Scientist: The site on Sm D2 from Parabasalia mixes greasy side chains, exposed strand backbone and basic residues. How does a minibinder cover the greasy parts while satisfying the polar ones?

The target sequence is MTEDPQPEDSMEPSEMTNLQTGPMAPIVKAVYDKEPLLIALRSNRKLYGYIKAVDRHWNMILEHVIEITPTPAKPGQPAAAPIQRRINRLFLRGDNVICIYPNPKPIENSA

The starting binder is SKKERERKRRIGEKIKEKIRKLFGSDIFFSESFLNNVVEIIVKYSPEEAPKKVQKIMNDAINILFEGNPELQKKYKKKAKILKKLIEKALQ

Predicted starting complex, target first:
């Protein structure tokens, strides 16, 4: 909580420009268009938010993030609403990312 | 054998491109996830590898679209197509 923020200078602007012509081009487009993305993580969680910067290893600076954690369903009961946590700014290591879905539905309260 | 392992690795790299085409405008899988797909193709038998890849694809789809069964169904159909492509490539 009291760690110094590290600027993401290792994610050079020229690196994002180079990514525009590769398989990450649609993600870079969403960054420039300032559109939200849904990001699935290996920890069985997902993030809804805005990518500020991304590199070729999928390391990301995210802003205005909603972290969505599923609530385990008990047998015979309907699924409970997922837990939502707001994070103003987040550095995400690329090795935690499974996939990205641009243009998700807006995040609903408690759902 | 080394020769069979090299063949499977080449197939795995081509499967990464097929995943990008099948899901291309909608879901963008990380390079680490796609490399895991390649390792599954290399490691497991031609009978097991397609099933295991389908499973990890379905697991990812479940996480991404939790609470949205229509989108889960849509993309799980693509995961089934991928399984068949892998089966054919490995025969």
């Amino acid at each position: 909580m009291t760690e110094d923020p590290q600027p993401e200078d290792s994610m050079e602007p020229s690196e994002m420009t180079n990514l525009q012509t590769g398989p990450m081009a649609p993600i870079v487009k969403a960054v420039y268009d300032k559109e939200p993305l849904l990001i699935a993580l290996r920890s069985n969680r997902k993030l809804y938010g805005y990518i500020k910067a991304v590199d070729r290893h999928w390391n990301m600076i995210l802003e205005h993030v909603i972290e969505i954690t599923p609530t385990p369903a008990k047998p015979g009961q309907p699924a409970a609403a997922p837990i939502q946590r707001r994070i103003n700014r987040l550095f995400l290591r690329g090795d935690n990312v499974i996939c990205i879905y641009p243009n998700p539905k807006p995040i609903e309260n408690s759902a | 054998s080394k020769k069979e392992r090299e063949r499977k690795r080449r197939i795995g790299e081509k499967i990464k491109e097929k995943i990008r085409k099948l899901f291309g405008s909608d879901i963008f899988f990380s390079e680490s996830f796609l490399n895991n797909v390649v390792e599954i193709i290399v490691k497991y038998s031609p009978e097991e590898a397609p099933k295991k890849v389908q499973k990890i694809m379905n697991d990812a789809i479940n996480i991404l679209f939790e609470g949205n069964p229509e989108l889960q169904k849509k993309y799980k159909k693509k995961a089934k197509i991928l399984k068949k492509l892998i089966e054919k490539a490995l025969q």

Colleague: We can compare candidates with the baseline, the best design so far. All structures and binding outcomes here are computed, not measured.

Scientist: Take binder substitutions S30→V and E31→F. S30 lies against target W58 and V97 and hydrogen-bonds to the backbone of V97 and I98; E31 grazes W58.

Colleague: The candidate ranks lower. F31 reaches target P23, and V30 keeps the backbone pairing with I98, but the hydrogen bonds from serine's hydroxyl disappear, a plausible cost.

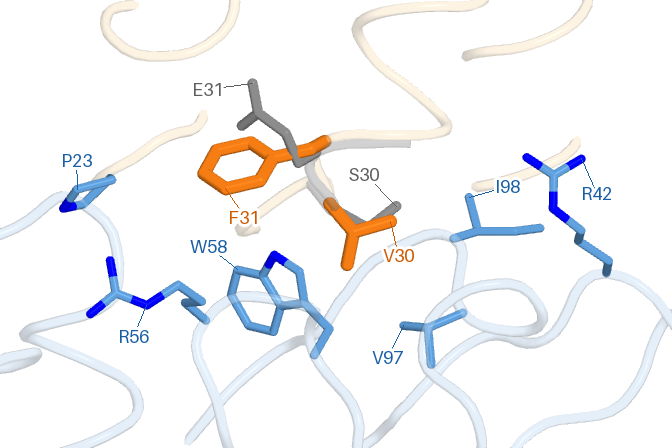
S30→V and E31→F near target P23, W58, V97 and I98, with old side chains gray, new ones orange and target residues blue. Each close-up shows one of several predicted models, with close polar atoms joined by dashes; the discussion ignores those that don't recur across predictions.

Scientist: What about F29→Y and F65→Y? These rings rest on target C99 and Y101, respectively.

Colleague: Together they are predicted to impair binding severely. No reliable pose emerges, so contacts cannot show which added hydroxyl matters.

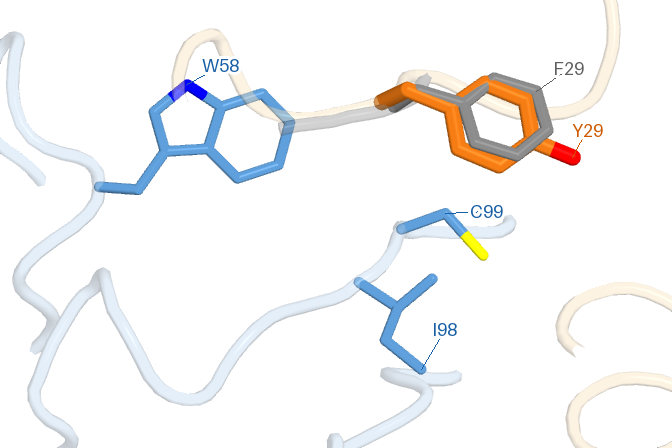
F29→Y, laid onto the earlier design's pose, near target W58, I98 and C99.

Scientist: And I63→T with L64→Y, in the third helix? I63 meets target A40 and N44; L64 covers L38, A40, C99 and Y101, and its backbone bonds to K46.

Colleague: This ranks far lower, with no dependable placement. Threonine offers less nonpolar surface, and tyrosine may crowd the patch.

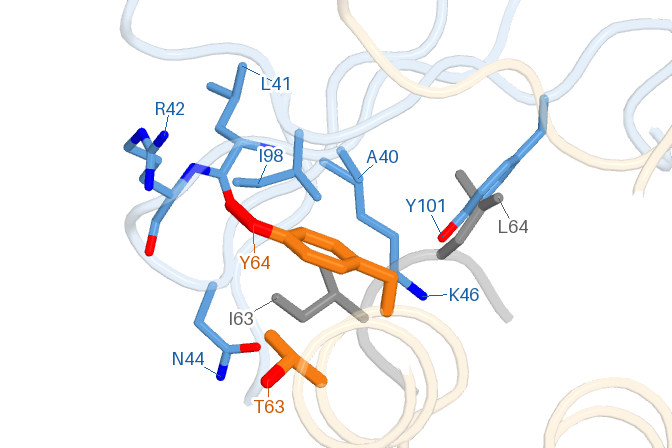
L64→Y and I63→T near target A40, N44, K46 and Y101.

Scientist: Suppose F28→D accompanies F29→Y. F28 touches target P26, I27 and P102 and pairs backbones with I100, while F29 covers C99.

Colleague: The pair is predicted to be very damaging. D28 keeps the pairing and meets W58 but loses target I27 and P102; Y29 adds I98. A charge probably suits this greasy patch poorly, though tyrosine may share the blame.

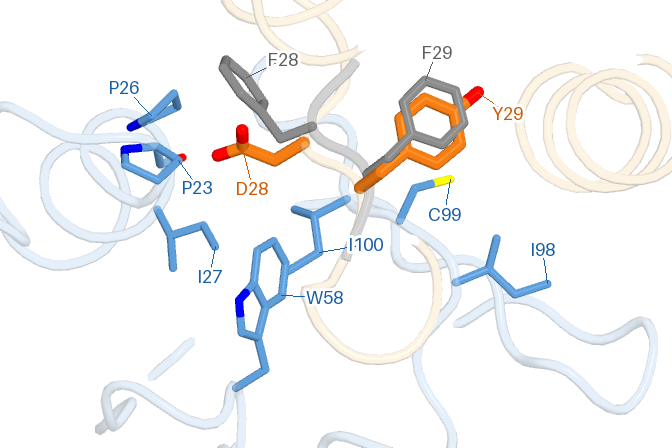
F28→D and F29→Y near target P26, I27, W58 and C99.

Scientist: How about L64→V and N68→D? L64 spans target L38, A40, C99 and Y101, whereas N68 has no lasting contact.

Colleague: This candidate ranks higher and becomes the baseline. V64 retains only Y101, but binder I63 now engages target K46, and salt bridges link E66 to K46 and D68 to K105. The smaller side chain may let its neighbors settle, or the added charge may help.

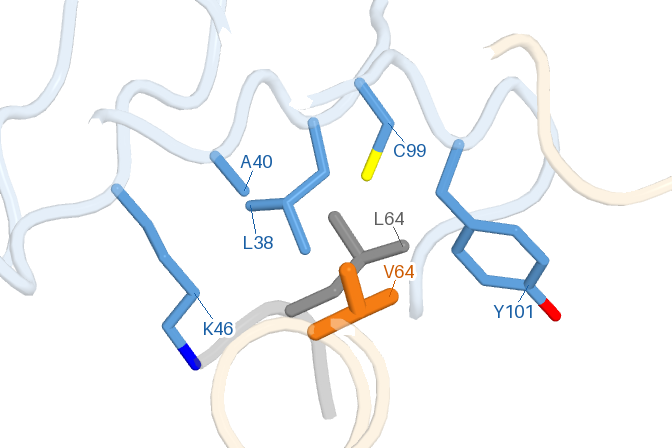
L64→V near target L38, A40, K46, C99 and Y101.

Scientist: Then F28→I with I63→L? In this baseline, F28 touches target P26 and P102, and I63 meets A40, N44 and K46.

Colleague: They are predicted to improve binding, so both carry forward. I28 adds target I27 and W58, while L63 adds R45 and P70. These aliphatic shapes seem to fit more fully, though their contributions cannot be separated.

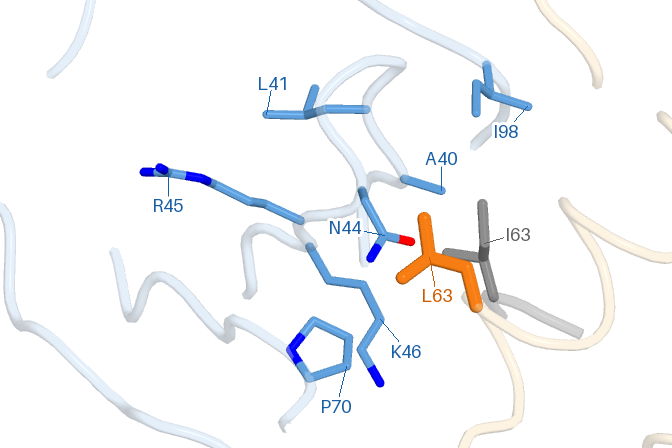
I63→L near target A40, N44, R45, K46 and P70.

Scientist: What of D26→M and S30→I? D26 skims target I100, Y101 and P102, and S30 bonds to the strand backbone.

Colleague: The ranking drops sharply. M26 gains packing against Y101 and I30 still touches W58 and V97, but losing the hydroxyl's bonds may outweigh that.

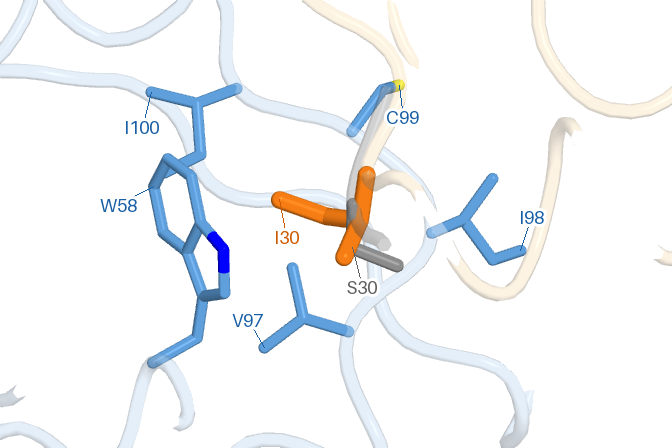
S30→I near target W58, V97 and I98.

Scientist: Consider binder S25→R and I27→L, which touch target P26 and C99, respectively.

Colleague: Both are predicted to be tolerated, and the baseline stays. R25 keeps P26 and L27 adds Y101, while binder L63 loses its packing against K46. The gains and losses may cancel.

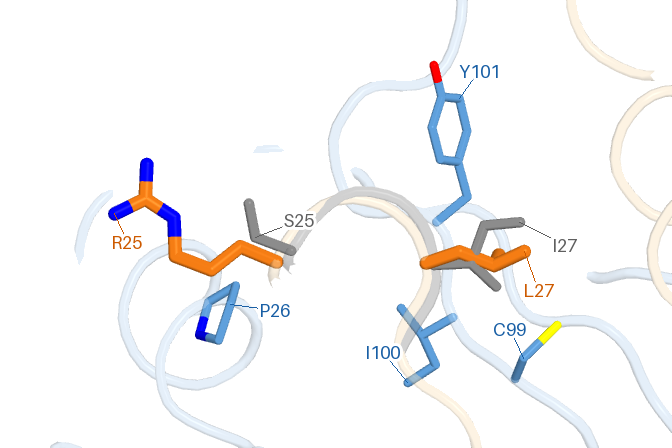
I27→L and S25→R near target P26, C99 and Y101.

Scientist: And binder I27→E with S30→I, changing the residues against target C99 and against W58 and V97?

Colleague: It ranks far lower, and its pose is uncertain. Replacing a nonpolar contact with a charge and removing the hydroxyl could each hurt.

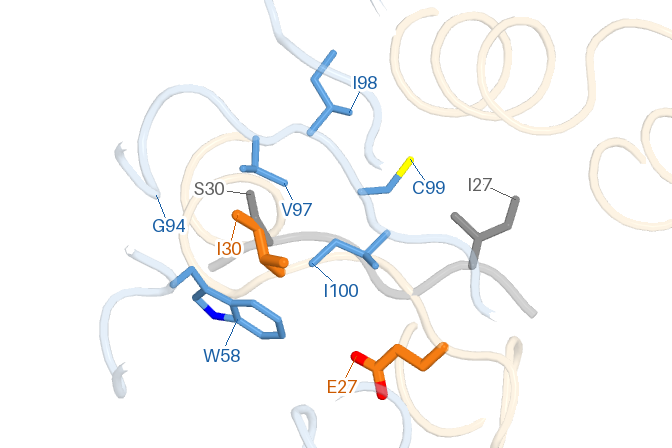
S30→I and I27→E near target W58, V97, I98 and C99.

Scientist: What happens with E31→Q and D68→N? E31 brushes target W58, and D68 forms the salt bridge with K105.

Colleague: The ranking holds level. Q31 still only brushes W58, and N68 loses the bridge. That bridge therefore looks dispensable, hinting that V64 mattered more in the earlier gain.

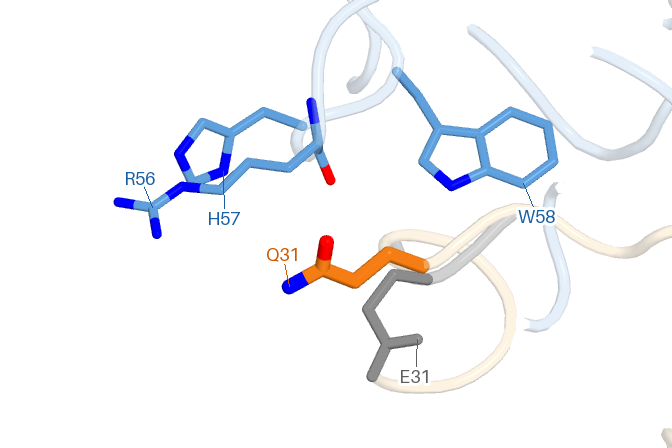
E31→Q near target R56, H57 and W58.

Scientist: Take L63→Q and D68→E. L63 lies along target A40, N44, R45, K46 and P70, and D68 pairs with K105.

Colleague: These are predicted to be tolerated, without displacing the baseline. E68 keeps the bridge. Q63 gives up packing against R45 and P70 but hydrogen-bonds to the backbone of L41 and R45, which may compensate.

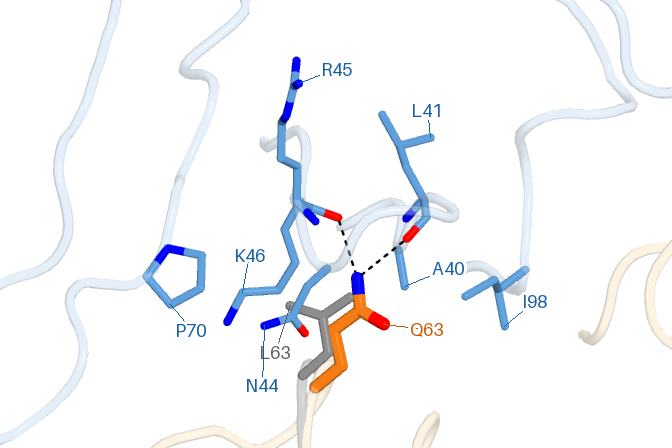
L63→Q near target A40, L41, N44, R45 and K46.

Scientist: How do R20→Y and E66→D fare? R20 contacts target P23; E66 bridges to K46 and leans on P70.

Colleague: The candidate ranks about the same. Y20 keeps P23, and D66 keeps P70 but trades the bridge for a backbone hydrogen bond to K46. Neighboring contacts shift too, so this bridge seems replaceable.

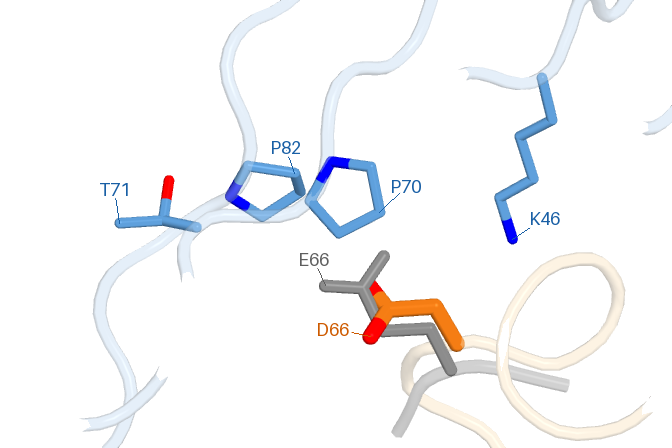
E66→D near target K46, P70 and P82.

Scientist: What about D26→E and S30→D? D26 is marginal to target I100 through P102, and S30 bonds to V97 and I98.

Colleague: They are predicted to impair binding greatly. E26 remains marginal, while D30 keeps only the backbone pairing among serine's hydrogen bonds. Unlike a hydroxyl, a carboxylate cannot donate to backbone carbonyls, which probably matters here.

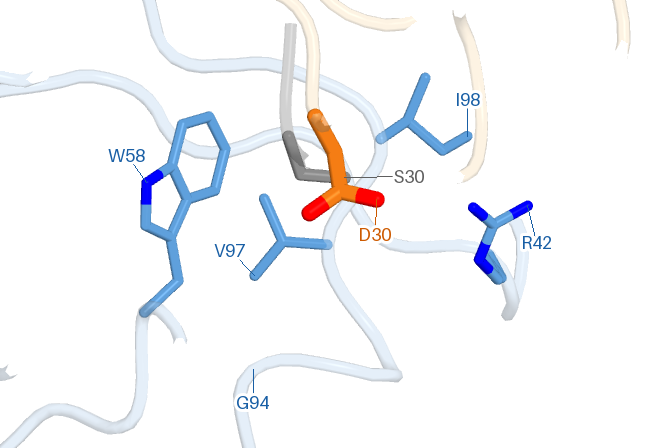
S30→D near target W58, V97 and I98.

Scientist: And I28→L with F29→H? I28 fits among target P26, I27, W58 and P102, and F29 covers C99.

Colleague: The ranking is essentially unchanged. L28 loses W58 and P102 but keeps the backbone pairing with I100, and H29 still covers C99. Apparently another aliphatic residue and a smaller ring suffice.

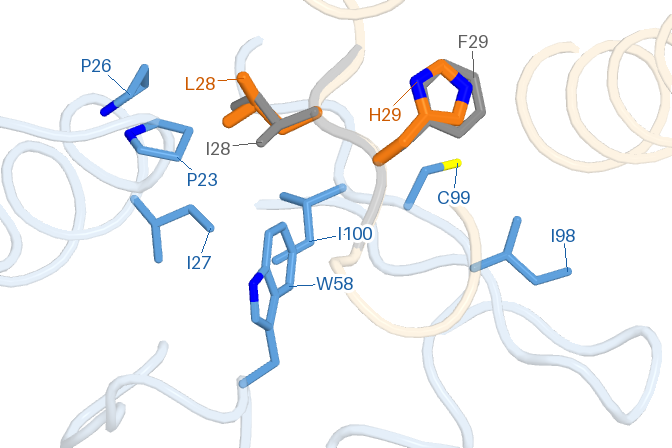
I28→L and F29→H near target P26, I27, W58 and C99.

Scientist: Suppose I28→V joins S30→P. Besides their side-chain contacts, these residues pair backbones with target I100 and I98.

Colleague: That ranks lower. V28 keeps its pairing but loses P102. P30, with neither hydroxyl nor amide hydrogen, loses serine's hydrogen bonds altogether, a likely contributor.

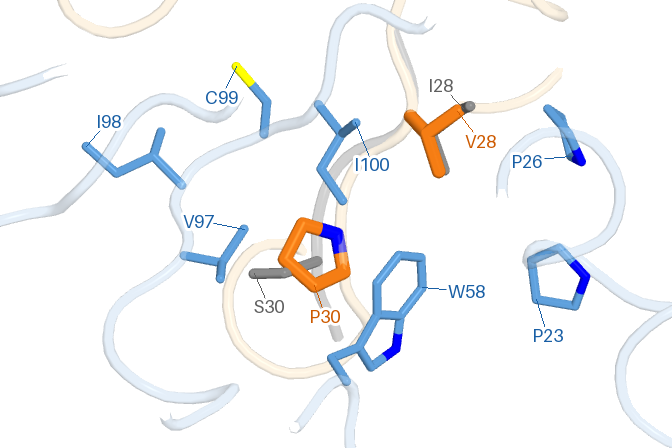
I28→V and S30→P near target P26, W58, I98 and I100.

Scientist: What of D26→I and E66→I? D26 sits loosely by target Y101, while E66 engages K46 and P70.

Colleague: The combination is predicted to be damaging. I26 gains Y101, and I66 keeps only P70. Since D66 was tolerated without the bridge, losing an acid at either position may matter more than the bridge itself.

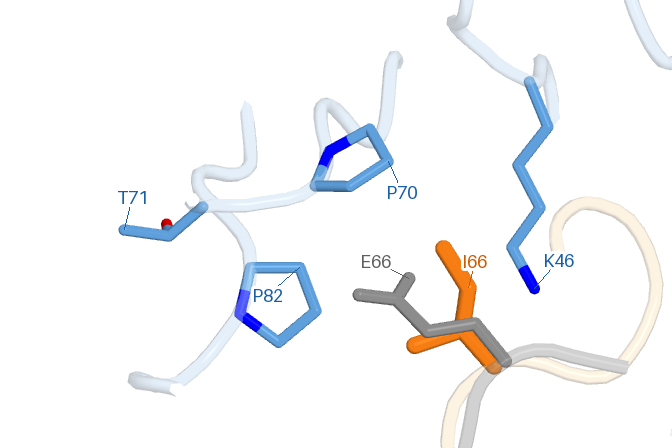
E66→I near target K46, P70 and P82.

Scientist: And D26→Y with F29→L, where D26 skims target I100 through P102 and F29 rests on C99?

Colleague: This candidate ranks lower. Y26 and L29 keep much the same contacts, which leaves the result unexplained.

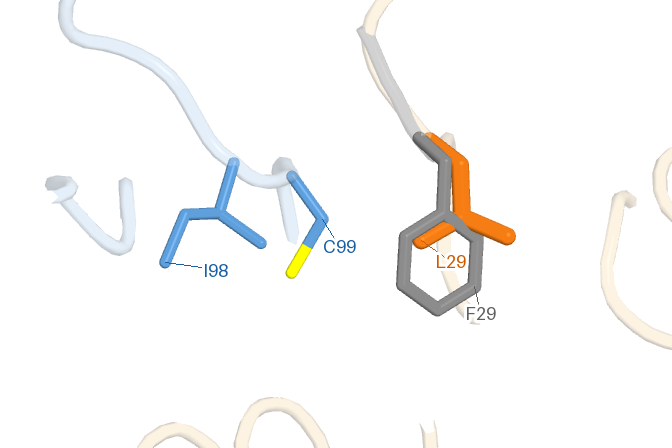
F29→L near target I98 and C99.

Scientist: Which design is best overall?

Colleague: The baseline carrying F28→I, I63→L, L64→V and N68→D. It ranks higher than the start and has a confidently modelled interface.

Its sequence is SKKERERKRRIGEKIKEKIRKLFGSDIIFSESFLNNVVEIIVKYSPEEAPKKVQKIMNDAINLVFEGDPELQKKYKKKAKILKKLIEKALQ

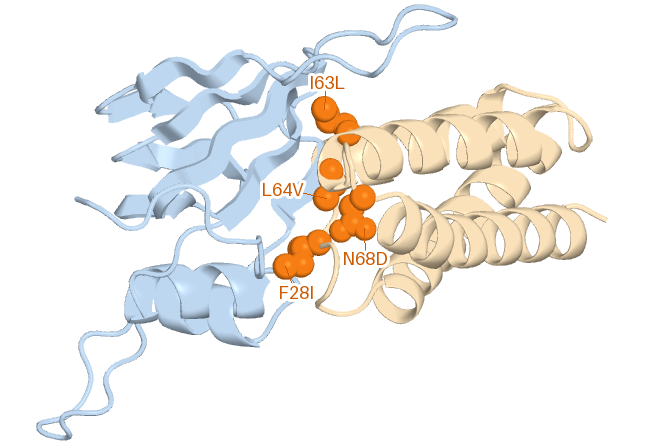
The whole final complex, with the target pale blue, the binder pale orange and side chains that differ from the start as orange spheres.

Scientist: So what does this target want from a binder?

Colleague: The predictions favor a loop that pairs backbones with target I100 and I98 through binder positions 28 and 30. Keep serine at 30: every replacement ranks lower, though always alongside another substitution. Use isoleucine or leucine at 27 and 28, and phenylalanine or histidine at 29, over target C99.

In the third helix, they favor leucine or hydrogen-bonding glutamine at 63, and compact valine at 64 beside F65, both against target Y101. Acids at 26 and 66 are sensible to retain, with aspartate at 26, while charge at 68 appears optional. On the evidence of paired substitutions, avoid acids at 27, 28 and 30, threonine at 63, and tyrosine at 29, 64 and 65.